# Questions on an antibody Fv against a bacterial cold-shock protein

One lysine near the end of this target stands out: in the starting design, two binder tyrosines, one from each of two heavy-chain loops, rest against it. The target is a bacterial cold-shock protein, and the sequence may be a single domain of it. Every structure and every outcome below is computed, not measured in a laboratory.

Target: MKKLLLIISVLLLTQSALAAKQEYSCDDGKRYCKEMRSCEEAKFYLNQCGVGRLDRDKDGVPCESICR
Starting design: VH: QVQLPESGPRLVKPSETLSLTCSVSGESVNNRYAWWTWIRQHPGKGLEWIGNIFHTGTTLYSPSLKTRLTISIDTSKNQFYLRLNSATAADTAVYYCARKAGIYLGGIYVTLVIDVWGQGTTVTVSS VL: DIVMTQSPLSLPVTPGEPASISCRSSQSLVDSDGDSRLDWYLQKPGQSPQLLIYLASIRFSGVPDRFSGSGSGTYFTLKISRVEAEDVGVYYCMQDLNRLLTFGQGTKVEIK

Predicted starting complex, target first:
């Protein structure tokens, strides 16, 4: 039971990551919080695309006004 | 204490692929606050940026090299790589790997800079 | 591509005297935060490049205060108030406005 729930959780996280990757692209030149339409988008650019300026205080949460 | 030695063949024949390895020590390449960078310097000329790679595999390539260029990363080996296809004499250069990392002042992000450079390795493209 | 043009390309200097190097960009380097995305590097003979100045005017850690950077937009200057023998080498400006980096041609500073 516990191992099956863990496997299902990992599969769900993997599908969510793939969907987010397909919806957003690192090639569009977005670099600033004002260009982000959602917290999910800001997280994609920070975590996948390496746009470190989105996390100015280095706490892992980009664009605080959007991701509160 | 972060070191970035470059390695690979020093002689490459025209039309073949130029391949280099950067072996990172003192830090993990799995670093969300840094980019791993290739830069080259032609004989008697200046520096030319080649490209960057993030630990997720996301790349940025110089537009002039993009069609021949592949940069890749292996976090388990703590290495990143340069492949430049269809080499010509114009690719003869000293190749550097480097780290482009965040500067934080008082815990606040300021910018990204190239703050650590490898020693450089000379690659000659000649028949 | 943002083209970076340095002047002069060769700069013979006498130790103890000032030196000045200019860098011009083909377009403004001011980002949306109002910072000019221009860095200066020095490559001493036989060495790898090292960072001197970032964001046009901020000295990197450990860089002597005889080095100063100024300028904004499209025109930038690196100054050495009193050149020392260890300051010889090739100086490069570099832009990072769009994450597609470009360098100037370099200015070779040497003792005359």
């Amino acid at each position: 039971m516990k191992k099956l729930l863990l496997i299902i959780s990992v599969l769900l996280l993997t599908q969510s990551a793939l969907a987010a990757k397909q919806e957003y692209s690192c090639d569009d030149g977005k670099r600033y919080c004002k260009e982000m339409r959602s917290c999910e988008e800001a997280k994609f650019y920070l975590n996948q695309c390496g746009v470190g300026r989105l996390d100015r205080d280095k706490d892992g949460v980009p664009c605080e006004s959007i991701c509160r | 204490q972060v070191q970035l030695p470059e390695s690979g063949p020093r002689l490459v024949k025209p039309s073949e692929t130029l391949s280099l390895t950067c072996s990172v020590s003192g830090e993990s390449v799995n670093n969300r606050y840094a980019w791993w960078t290739w830069i080259r310097q032609h004989p008697g000329k200046g520096l030319e940026w080649i490209g960057n790679i993030f630990h997720t595999g996301t790349t940025l390539y110089s537009p002039s090299l993009k069609t021949r260029l592949t940069i890749s990363i292996d976090t388990s080996k703590n290495q990143f790589y340069l492949r430049l296809n269809s080499a010509t004499a114009a690719d003869t250069a000293v190749y550097y790997c480097a780290r482009k990392a965040g500067i934080y002042l008082g815990g606040i992000y300021v910018t990204l800079v190239i703050d650590v450079w490898g020693q450089g390795t000379t690659v000659t493209v000649s028949s | 591509d943002i083209v970076m043009t340095q002047s002069p390309l060769s700069l013979p200097v006498t130790p103890g005297e000032p030196a000045s190097i200019s860098c011009r960009s083909s377009q403004s380097l001011v980002d949306s935060d109002g910072d000019s995305r221009l860095d200066w590097y020095l490559q001493k003979p036989g060495q790898s490049p090292q960072l001197l100045i970032y964001l046009a005017s901020i000295r990197f850690s450990g860089v002597p205060d005889r080095f100063s950077g100024s300028g904004s937009g499209t025109y930038f200057t690196l100054k050495i108030s009193r050149v020392e023998a260890e300051d010889v080498g090739v100086y490069y400006c570099m832009q990072d406005l769009n994450r597609l980096l470009t360098f100037g041609q370099g200015t070779k500073v040497e003792i005359k």

The lysine is Lys58, and the tyrosines are H:Tyr33 and H:Tyr104. H: marks the binder's heavy chain and L: its light chain; residues without a prefix belong to the target. Numbering runs sequentially along each chain, not by an antibody scheme. Around Lys58 lie a helix containing Asn47, Gln48 and Cys49, and a strongly basic patch that includes Arg31, Arg53 and Arg56. "The parent" is the best design so far, starting with the one above.

1. After H:R32G, H:F54E and H:T58L, does the binder hold the target more or less avidly? Far less avidly, the model predicts, so the parent stays. In the parent, H:Arg32 hydrogen-bonds to Asn47, H:Phe54 packs against Gln48, Cys49 and Gly50, and H:Thr58 touches Cys26 and Cys49 while hydrogen-bonding to the backbone of Gln48. The model cannot place the new design with confidence, so its contacts are unreadable. Trading an apolar ring for a charged glutamate at 54 is a plausible cost, but the three changes are not separated.

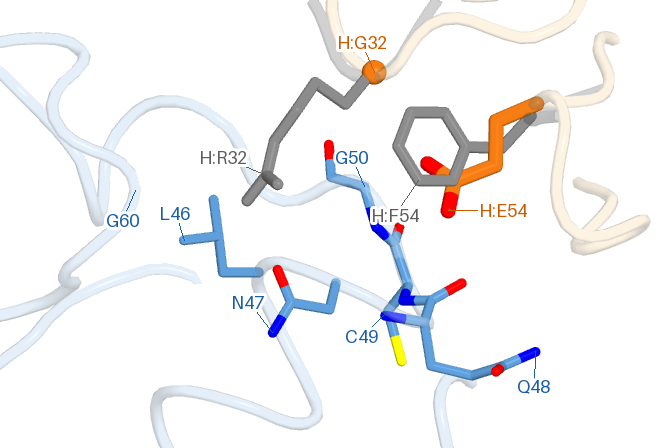
H:F54E and H:R32G near target residues Asn47, Gln48, Cys49 and Gly50, drawn on the parent's pose, with old side chains gray, new ones orange and the target's residues blue. These views use one predicted model apiece and draw its polar contacts as dashes; the discussion ignores those that don't recur across predictions.

2. Choose one label for H:Y33T with L:L97V: beneficial, detrimental or neutral. Detrimental, and by a wide predicted margin; the parent is kept. H:Tyr33, in the first heavy-chain loop, packs on Lys58. L:Leu97 hydrogen-bonds to Arg31 through its own backbone, a contact that valine could in principle still make. No reliable pose emerges for the pair. Threonine has no aromatic ring to lay against the lysine, which may be part of the problem.

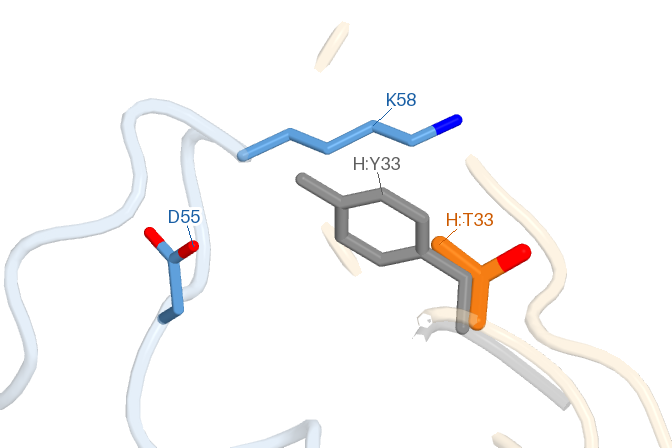
H:Y33T beside target residues Asp55 and Lys58, drawn on the parent's pose.

3. Describe the change in predicted affinity resulting from H:Y33L, H:Y104W and L:D31Y. Predicted affinity falls steeply, and the parent is unchanged. Both heavy-chain tyrosines pack on Lys58, while L:Asp31 only grazes Tyr32 and Arg53. The model again gives no trustworthy placement. Leucine is greasy but not aromatic, so it may be a poor partner for a lysine; whether tryptophan at 104 helps or harms cannot be told from this trio.

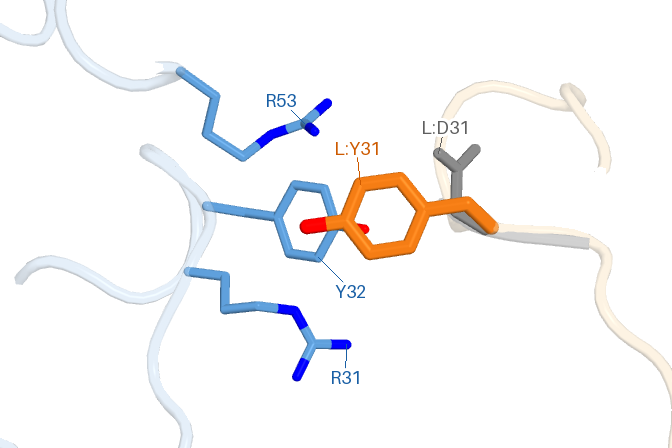
L:D31Y near target residues Arg31, Tyr32 and Arg53, drawn on the parent's pose.

4. Before I put H:Y33P, H:F54N and H:Y109R on the order sheet, tell me: do they hurt binding to the target? Yes, binding is predicted to suffer badly, and the parent stands. H:Tyr109, in the third heavy-chain loop, packs on Gly52, Arg53 and Arg56 and pairs backbone to backbone with Arg56. H:Tyr33 covers Lys58, and H:Phe54 covers the Gln48 to Gly50 stretch. The new arrangement is too uncertain to read. An arginine at 109 would face two target arginines, so charge repulsion is a reasonable suspect among the three changes.

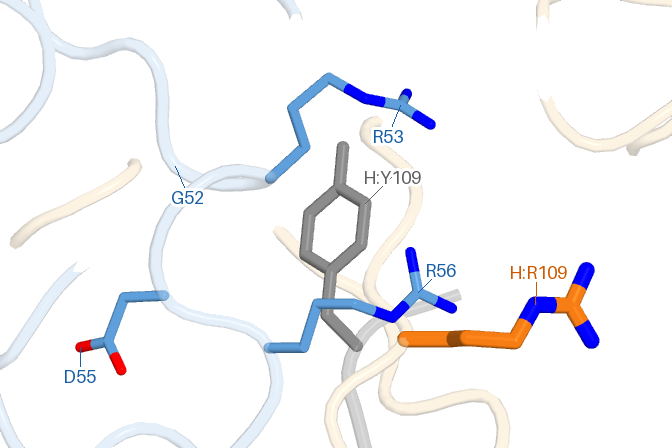
H:Y109R near target residues Gly52, Arg53, Asp55 and Arg56, drawn on the parent's pose.

5. After H:Y104R and L:D33F, does the binder grip the target more or less avidly? Much less avidly, by prediction, so nothing is carried forward. H:Tyr104 packs on Lys58, and L:Asp33, in the first light-chain loop, forms a salt bridge with Arg53. The model does not settle on a pose. The pair adds a positive charge near a lysine and removes a negative one near an arginine, which would probably weaken the charge match, though neither change is tested alone.

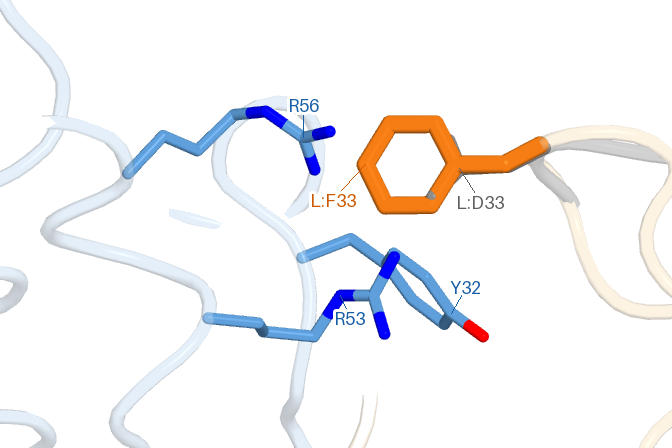
L:D33F near target residues Tyr32, Arg53 and Arg56, drawn on the parent's pose.

6. Choose one label for H:G102N, H:L112D and L:S32M: beneficial, detrimental or neutral. Beneficial, according to the model, and this design becomes the new parent. H:Gly102 and H:Leu112 have no steady contact beforehand; now H:Asn102 just brushes Gly52, and H:Asp112 forms a salt bridge with Arg31. L:Ser32 touches only Tyr32, whereas L:Met32 also reaches Lys34 and Glu35. A new acid beside an arginine and a longer apolar side chain both look favorable, but the credit cannot be divided.

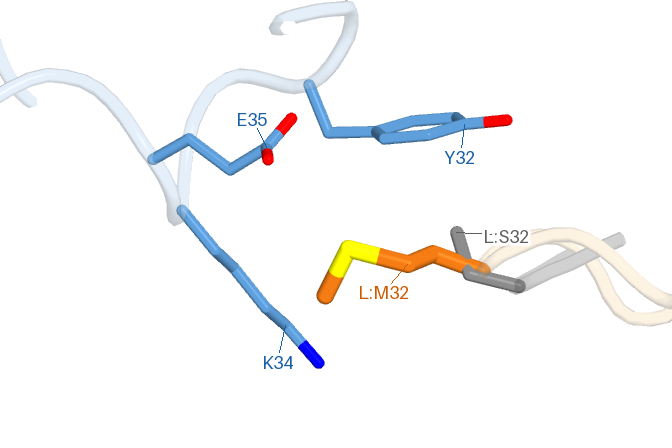
L:S32M near target residues Tyr32, Lys34 and Glu35.

7. Describe the change in predicted affinity resulting from H:T58G, L:R37Q and L:D96R. Predicted affinity drops sharply, and the parent remains. There, H:Thr58 packs on Cys26 and hydrogen-bonds to Gln48, L:Arg37 lies against Arg31 despite their like charges, and L:Asp96 forms a salt bridge with Arg31. The variant's pose is not dependable. Reversing the charge at L:96 puts arginine where an acid had met arginine, a likely source of trouble, although glycine at 58 also gives up a side chain.

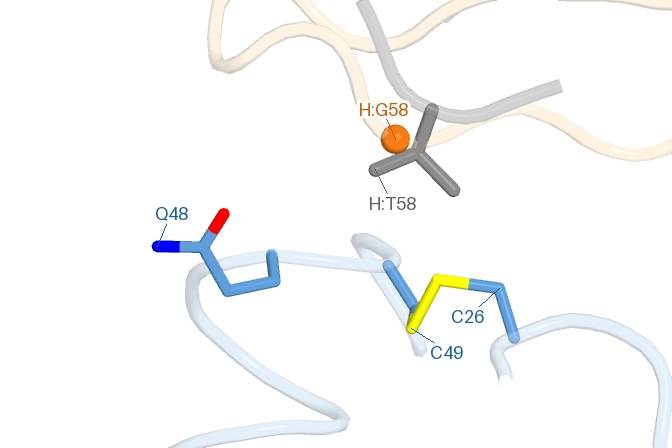
H:T58G near target residues Cys26, Gln48 and Cys49.

8. Before I put H:Y33T, H:F54M and H:Y104R on the order sheet, tell me: do they hurt binding to the target? Yes, severely, in the model's estimate, and the parent holds its place. H:Tyr33 and H:Tyr104 both pack on Lys58, and H:Phe54 packs on Gln48, Cys49 and Gly50. No firm pose is available for the replacements. Together the changes strip both aromatic rings from around the lysine, which may matter more than the apolar swap at 54, but that split is untested.

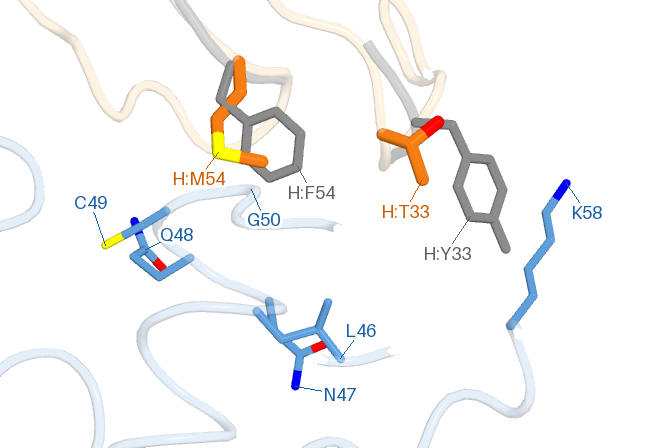
H:F54M and H:Y33T near target residues Gln48, Cys49, Gly50 and Lys58, drawn on the parent's pose.

9. After H:T58V and L:R99K, does the binder bind the target more or less avidly? Apparently neither; predicted binding is about the same, and the parent is retained. H:Val58 still packs on Cys26 but loses the hydrogen bonds to Gln48. L:Lys99 still packs on Arg31 but loses the one to the backbone of Cys49. Elsewhere, L:Asp31 swaps its contacts with Tyr32 for a salt bridge with Arg53. That gain may offset the losses.

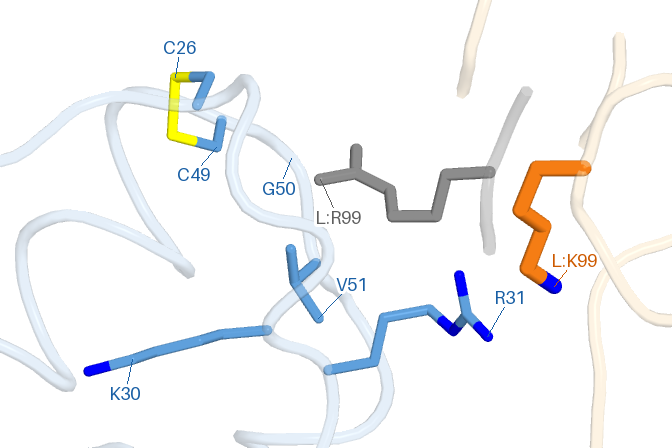
L:R99K near target residues Arg31, Cys49 and Gly50.

10. Choose one label for H:Y33H, L:D31F and L:M32T: beneficial, detrimental or neutral. Detrimental, the model predicts, so the parent is kept. H:His33 still packs on Lys58. L:Phe31 packs on Arg31, Tyr32 and Arg53 but gives up the hydrogen bond that L:Asp31 makes to Tyr32. L:Thr32 keeps Tyr32 and loses Lys34 and Glu35. The shorter side chain at L:32 probably covers less of the target, yet the other two changes may share the blame.

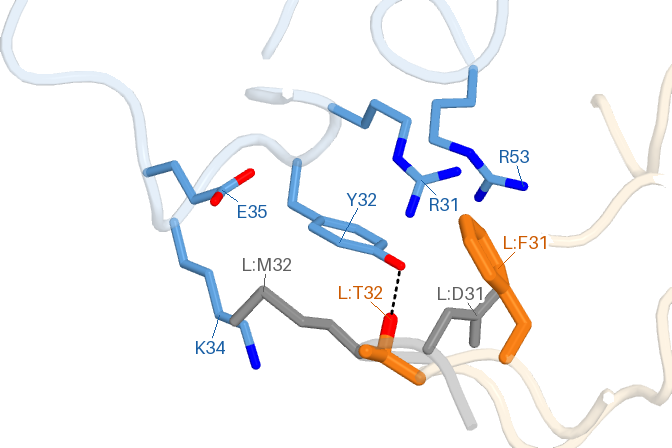
L:D31F and L:M32T near target residues Tyr32, Lys34, Glu35 and Arg53.

11. Describe the change in predicted affinity resulting from H:I108G and L:M32D. Predicted affinity holds roughly steady, and the parent stays. H:Ile108 barely meets Arg56 and Asp57, so glycine gives up little. L:Asp32 drops the contact with Glu35 but gains a salt bridge with Lys34 and a backbone hydrogen bond to Tyr32. At L:32, then, a charge pairing seems able to stand in for methionine's broader apolar contact.

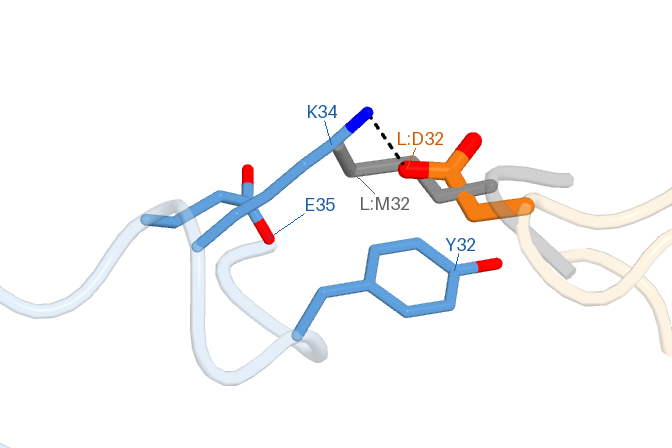
L:M32D near target residues Tyr32, Lys34 and Glu35.

12. Before I put H:T56R, L:L97I and L:R99D on the order sheet, tell me: do they hurt binding to the target? No, the trio is essentially neutral by prediction, and the parent is unchanged. H:Thr56 packs on Gln48 and hydrogen-bonds to its backbone; H:Arg56 only skims Asn47 and Gln48. L:Ile97 makes a backbone hydrogen bond to Arg31. L:Asp99 loses the bond to the Cys49 backbone but forms a salt bridge with Arg31, an opposite-charge match that may compensate.

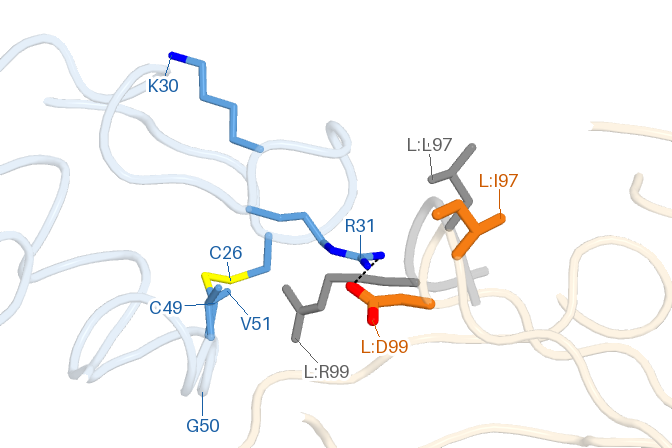
L:R99D and L:L97I near target residues Arg31, Cys49 and Gly50.

13. After H:T58V, H:Y104R and L:D33E, does the binder hold on more or less avidly? Less avidly, it is predicted, so the parent remains. H:Val58 keeps Cys26 and loses Gln48. L:Glu33 preserves the salt bridges with Arg53 and Arg56. H:Arg104 still packs on Lys58 and adds hydrogen bonds to the backbone of Asp55 and Arg56. Those extra bonds do not rescue the design, perhaps because arginine brings a like charge to the lysine.

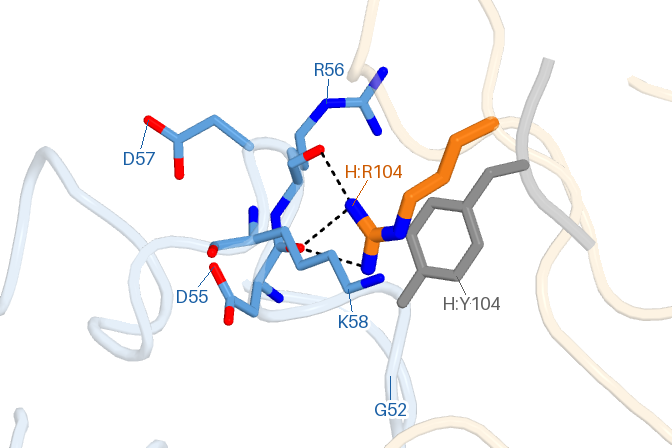
H:Y104R near target residues Asp55, Arg56, Asp57 and Lys58.

14. Choose one label for H:I108S and L:R37L: beneficial, detrimental or neutral. Beneficial, by prediction, and both changes pass into a new parent. H:Ser108, like the isoleucine before it, scarcely touches the target. L:Arg37 sits against Arg31, a like-charged neighbor, while L:Leu37 has no steady contact at all. Removing that repulsion is a plausible reason for the gain, which would mean that a lost contact can be a good thing.

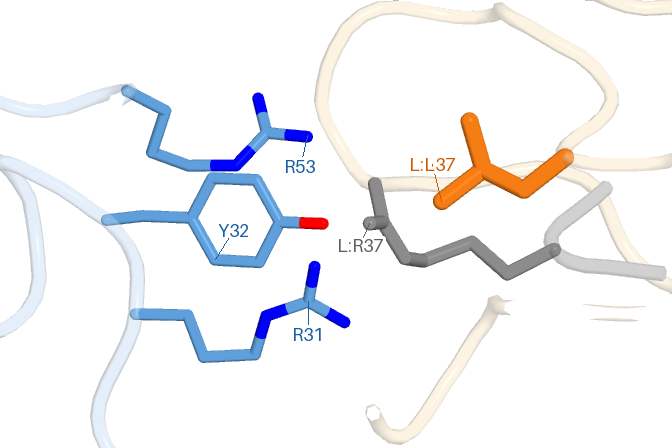
L:R37L near target residues Arg31, Tyr32 and Arg53.

15. Describe the change in predicted affinity resulting from H:H55I, H:T58V and H:T111G. Predicted affinity rises, and this design becomes the parent. Positions H:55 and H:111 have no steady target contact before or after. H:Val58 keeps Cys26 but loses the hydrogen bond to the Gln48 backbone. Elsewhere, H:Tyr109 gains a hydrogen bond to Arg53 and H:Tyr104 packs on Asp57. The contacts at the changed positions do not account for the improvement.

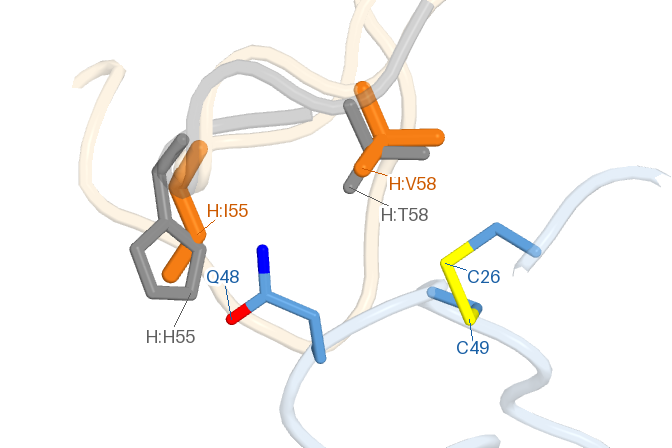
H:T58V and H:H55I near target residues Cys26, Gln48 and Cys49.

16. Before I put H:Y33R, H:T56S and H:V58N on the order sheet, tell me: do they hurt binding to the target? Yes, binding is predicted to suffer, and the parent stays. H:Ser56 repeats threonine's contacts with Gln48. H:Asn58 keeps Cys26 and restores a hydrogen bond to the Gln48 backbone. H:Arg33 still packs on Lys58 but sets a like charge beside it, the likeliest weak point in a trio that otherwise preserves its direct contacts.

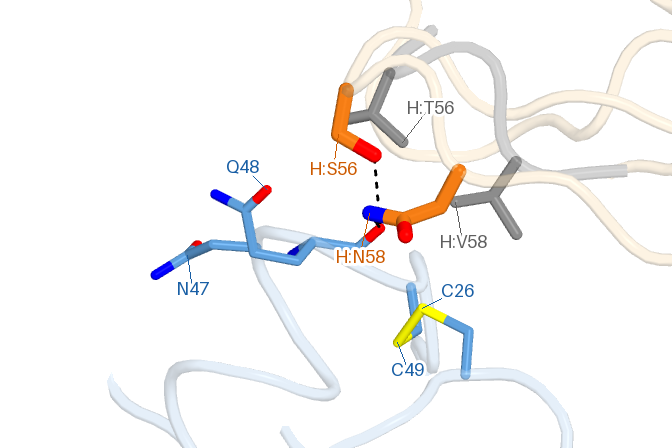
H:T56S and H:V58N near target residues Cys26, Asn47, Gln48 and Cys49.

17. After H:Y33Q and H:T56Y, does the binder bind the target more or less avidly? Far less avidly, in the model's view, and the parent is kept. H:Gln33 hydrogen-bonds to Lys58 but no longer packs on it. H:Tyr56 moves its contact to Asn47, losing both the packing on Gln48 and the hydrogen bond to its backbone. The hydrogen bond at 33 seems a poor substitute for an aromatic ring, though the bulkier residue at 56 may contribute as well.

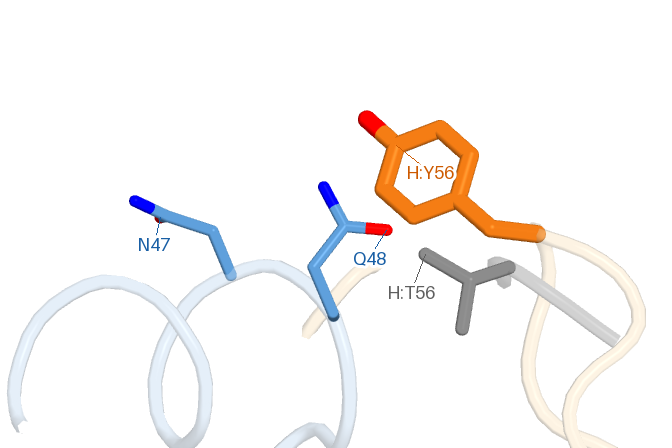
H:T56Y near target residues Asn47 and Gln48.

18. Choose one label for H:R32K, H:N102D and L:R99H: beneficial, detrimental or neutral. Detrimental, the model predicts, so the parent stands. H:Lys32 loses the hydrogen bond that H:Arg32 makes to Asn47 and finds no steady replacement. H:Asp102 only brushes Gly52, as asparagine does. L:His99 still packs on Arg31 and adds a hydrogen bond to it. H:Trp35 also loses its contacts with Gly50. The missing bond to Asn47 is a likely contributor, not a proven one.

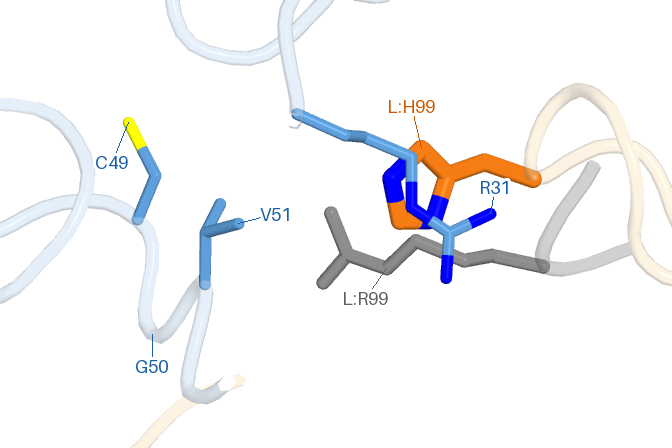
L:R99H near target residues Arg31, Cys49 and Gly50.

The overall best is the design from question 15, predicted to bind far better than the starting design. It carries H:H55I, H:T58V, H:G102N, H:I108S, H:T111G, H:L112D, L:S32M and L:R37L.

Final design: VH: QVQLPESGPRLVKPSETLSLTCSVSGESVNNRYAWWTWIRQHPGKGLEWIGNIFITGVTLYSPSLKTRLTISIDTSKNQFYLRLNSATAADTAVYYCARKANIYLGGSYVGDVIDVWGQGTTVTVSS VL: DIVMTQSPLSLPVTPGEPASISCRSSQSLVDMDGDSLLDWYLQKPGQSPQLLIYLASIRFSGVPDRFSGSGSGTYFTLKISRVEAEDVGVYYCMQDLNRLLTFGQGTKVEIK

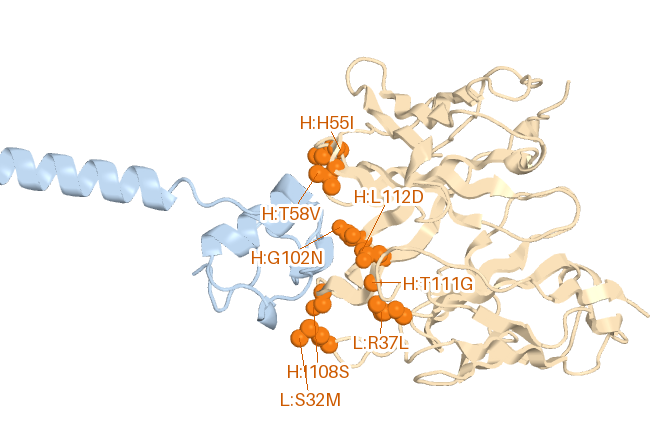
The whole final complex, with the target pale blue, the binder pale orange and the side chains that differ from the start shown as orange spheres.

What does this target want from a binder? The predictions favor aromatic side chains around Lys58: every design that replaces H:Tyr33 or H:Tyr104 fares worse, though always alongside other changes. They also favor keeping H:Phe54 over Gln48, Cys49 and Gly50, and H:Tyr109 against Arg53 and Arg56.

The basic patch calls for acids. L:Asp31 and L:Asp33 suit Arg53, and in the best design L:Asp33 reaches Arg56 too. At L:32, methionine serves well and aspartate appears to be tolerated. At H:58, valine's packing on Cys26 seems sufficient, since it appears in the best design, while leucine and glycine occur only in designs that fall far behind. H:Thr56 is a sound small polar choice beside Gln48, and H:Arg32 is worth keeping for Asn47. L:99 looks more forgiving, as lysine and aspartate both appear in neutral designs.

What to avoid, above all, is new positive charge facing Lys58 or the arginines. Contact counting is also a poor guide: arginine at H:104 gains hydrogen bonds in a weaker design, while leucine at L:37 loses its contact in a stronger one. Because most changes are tested in company, these are leanings, not rules.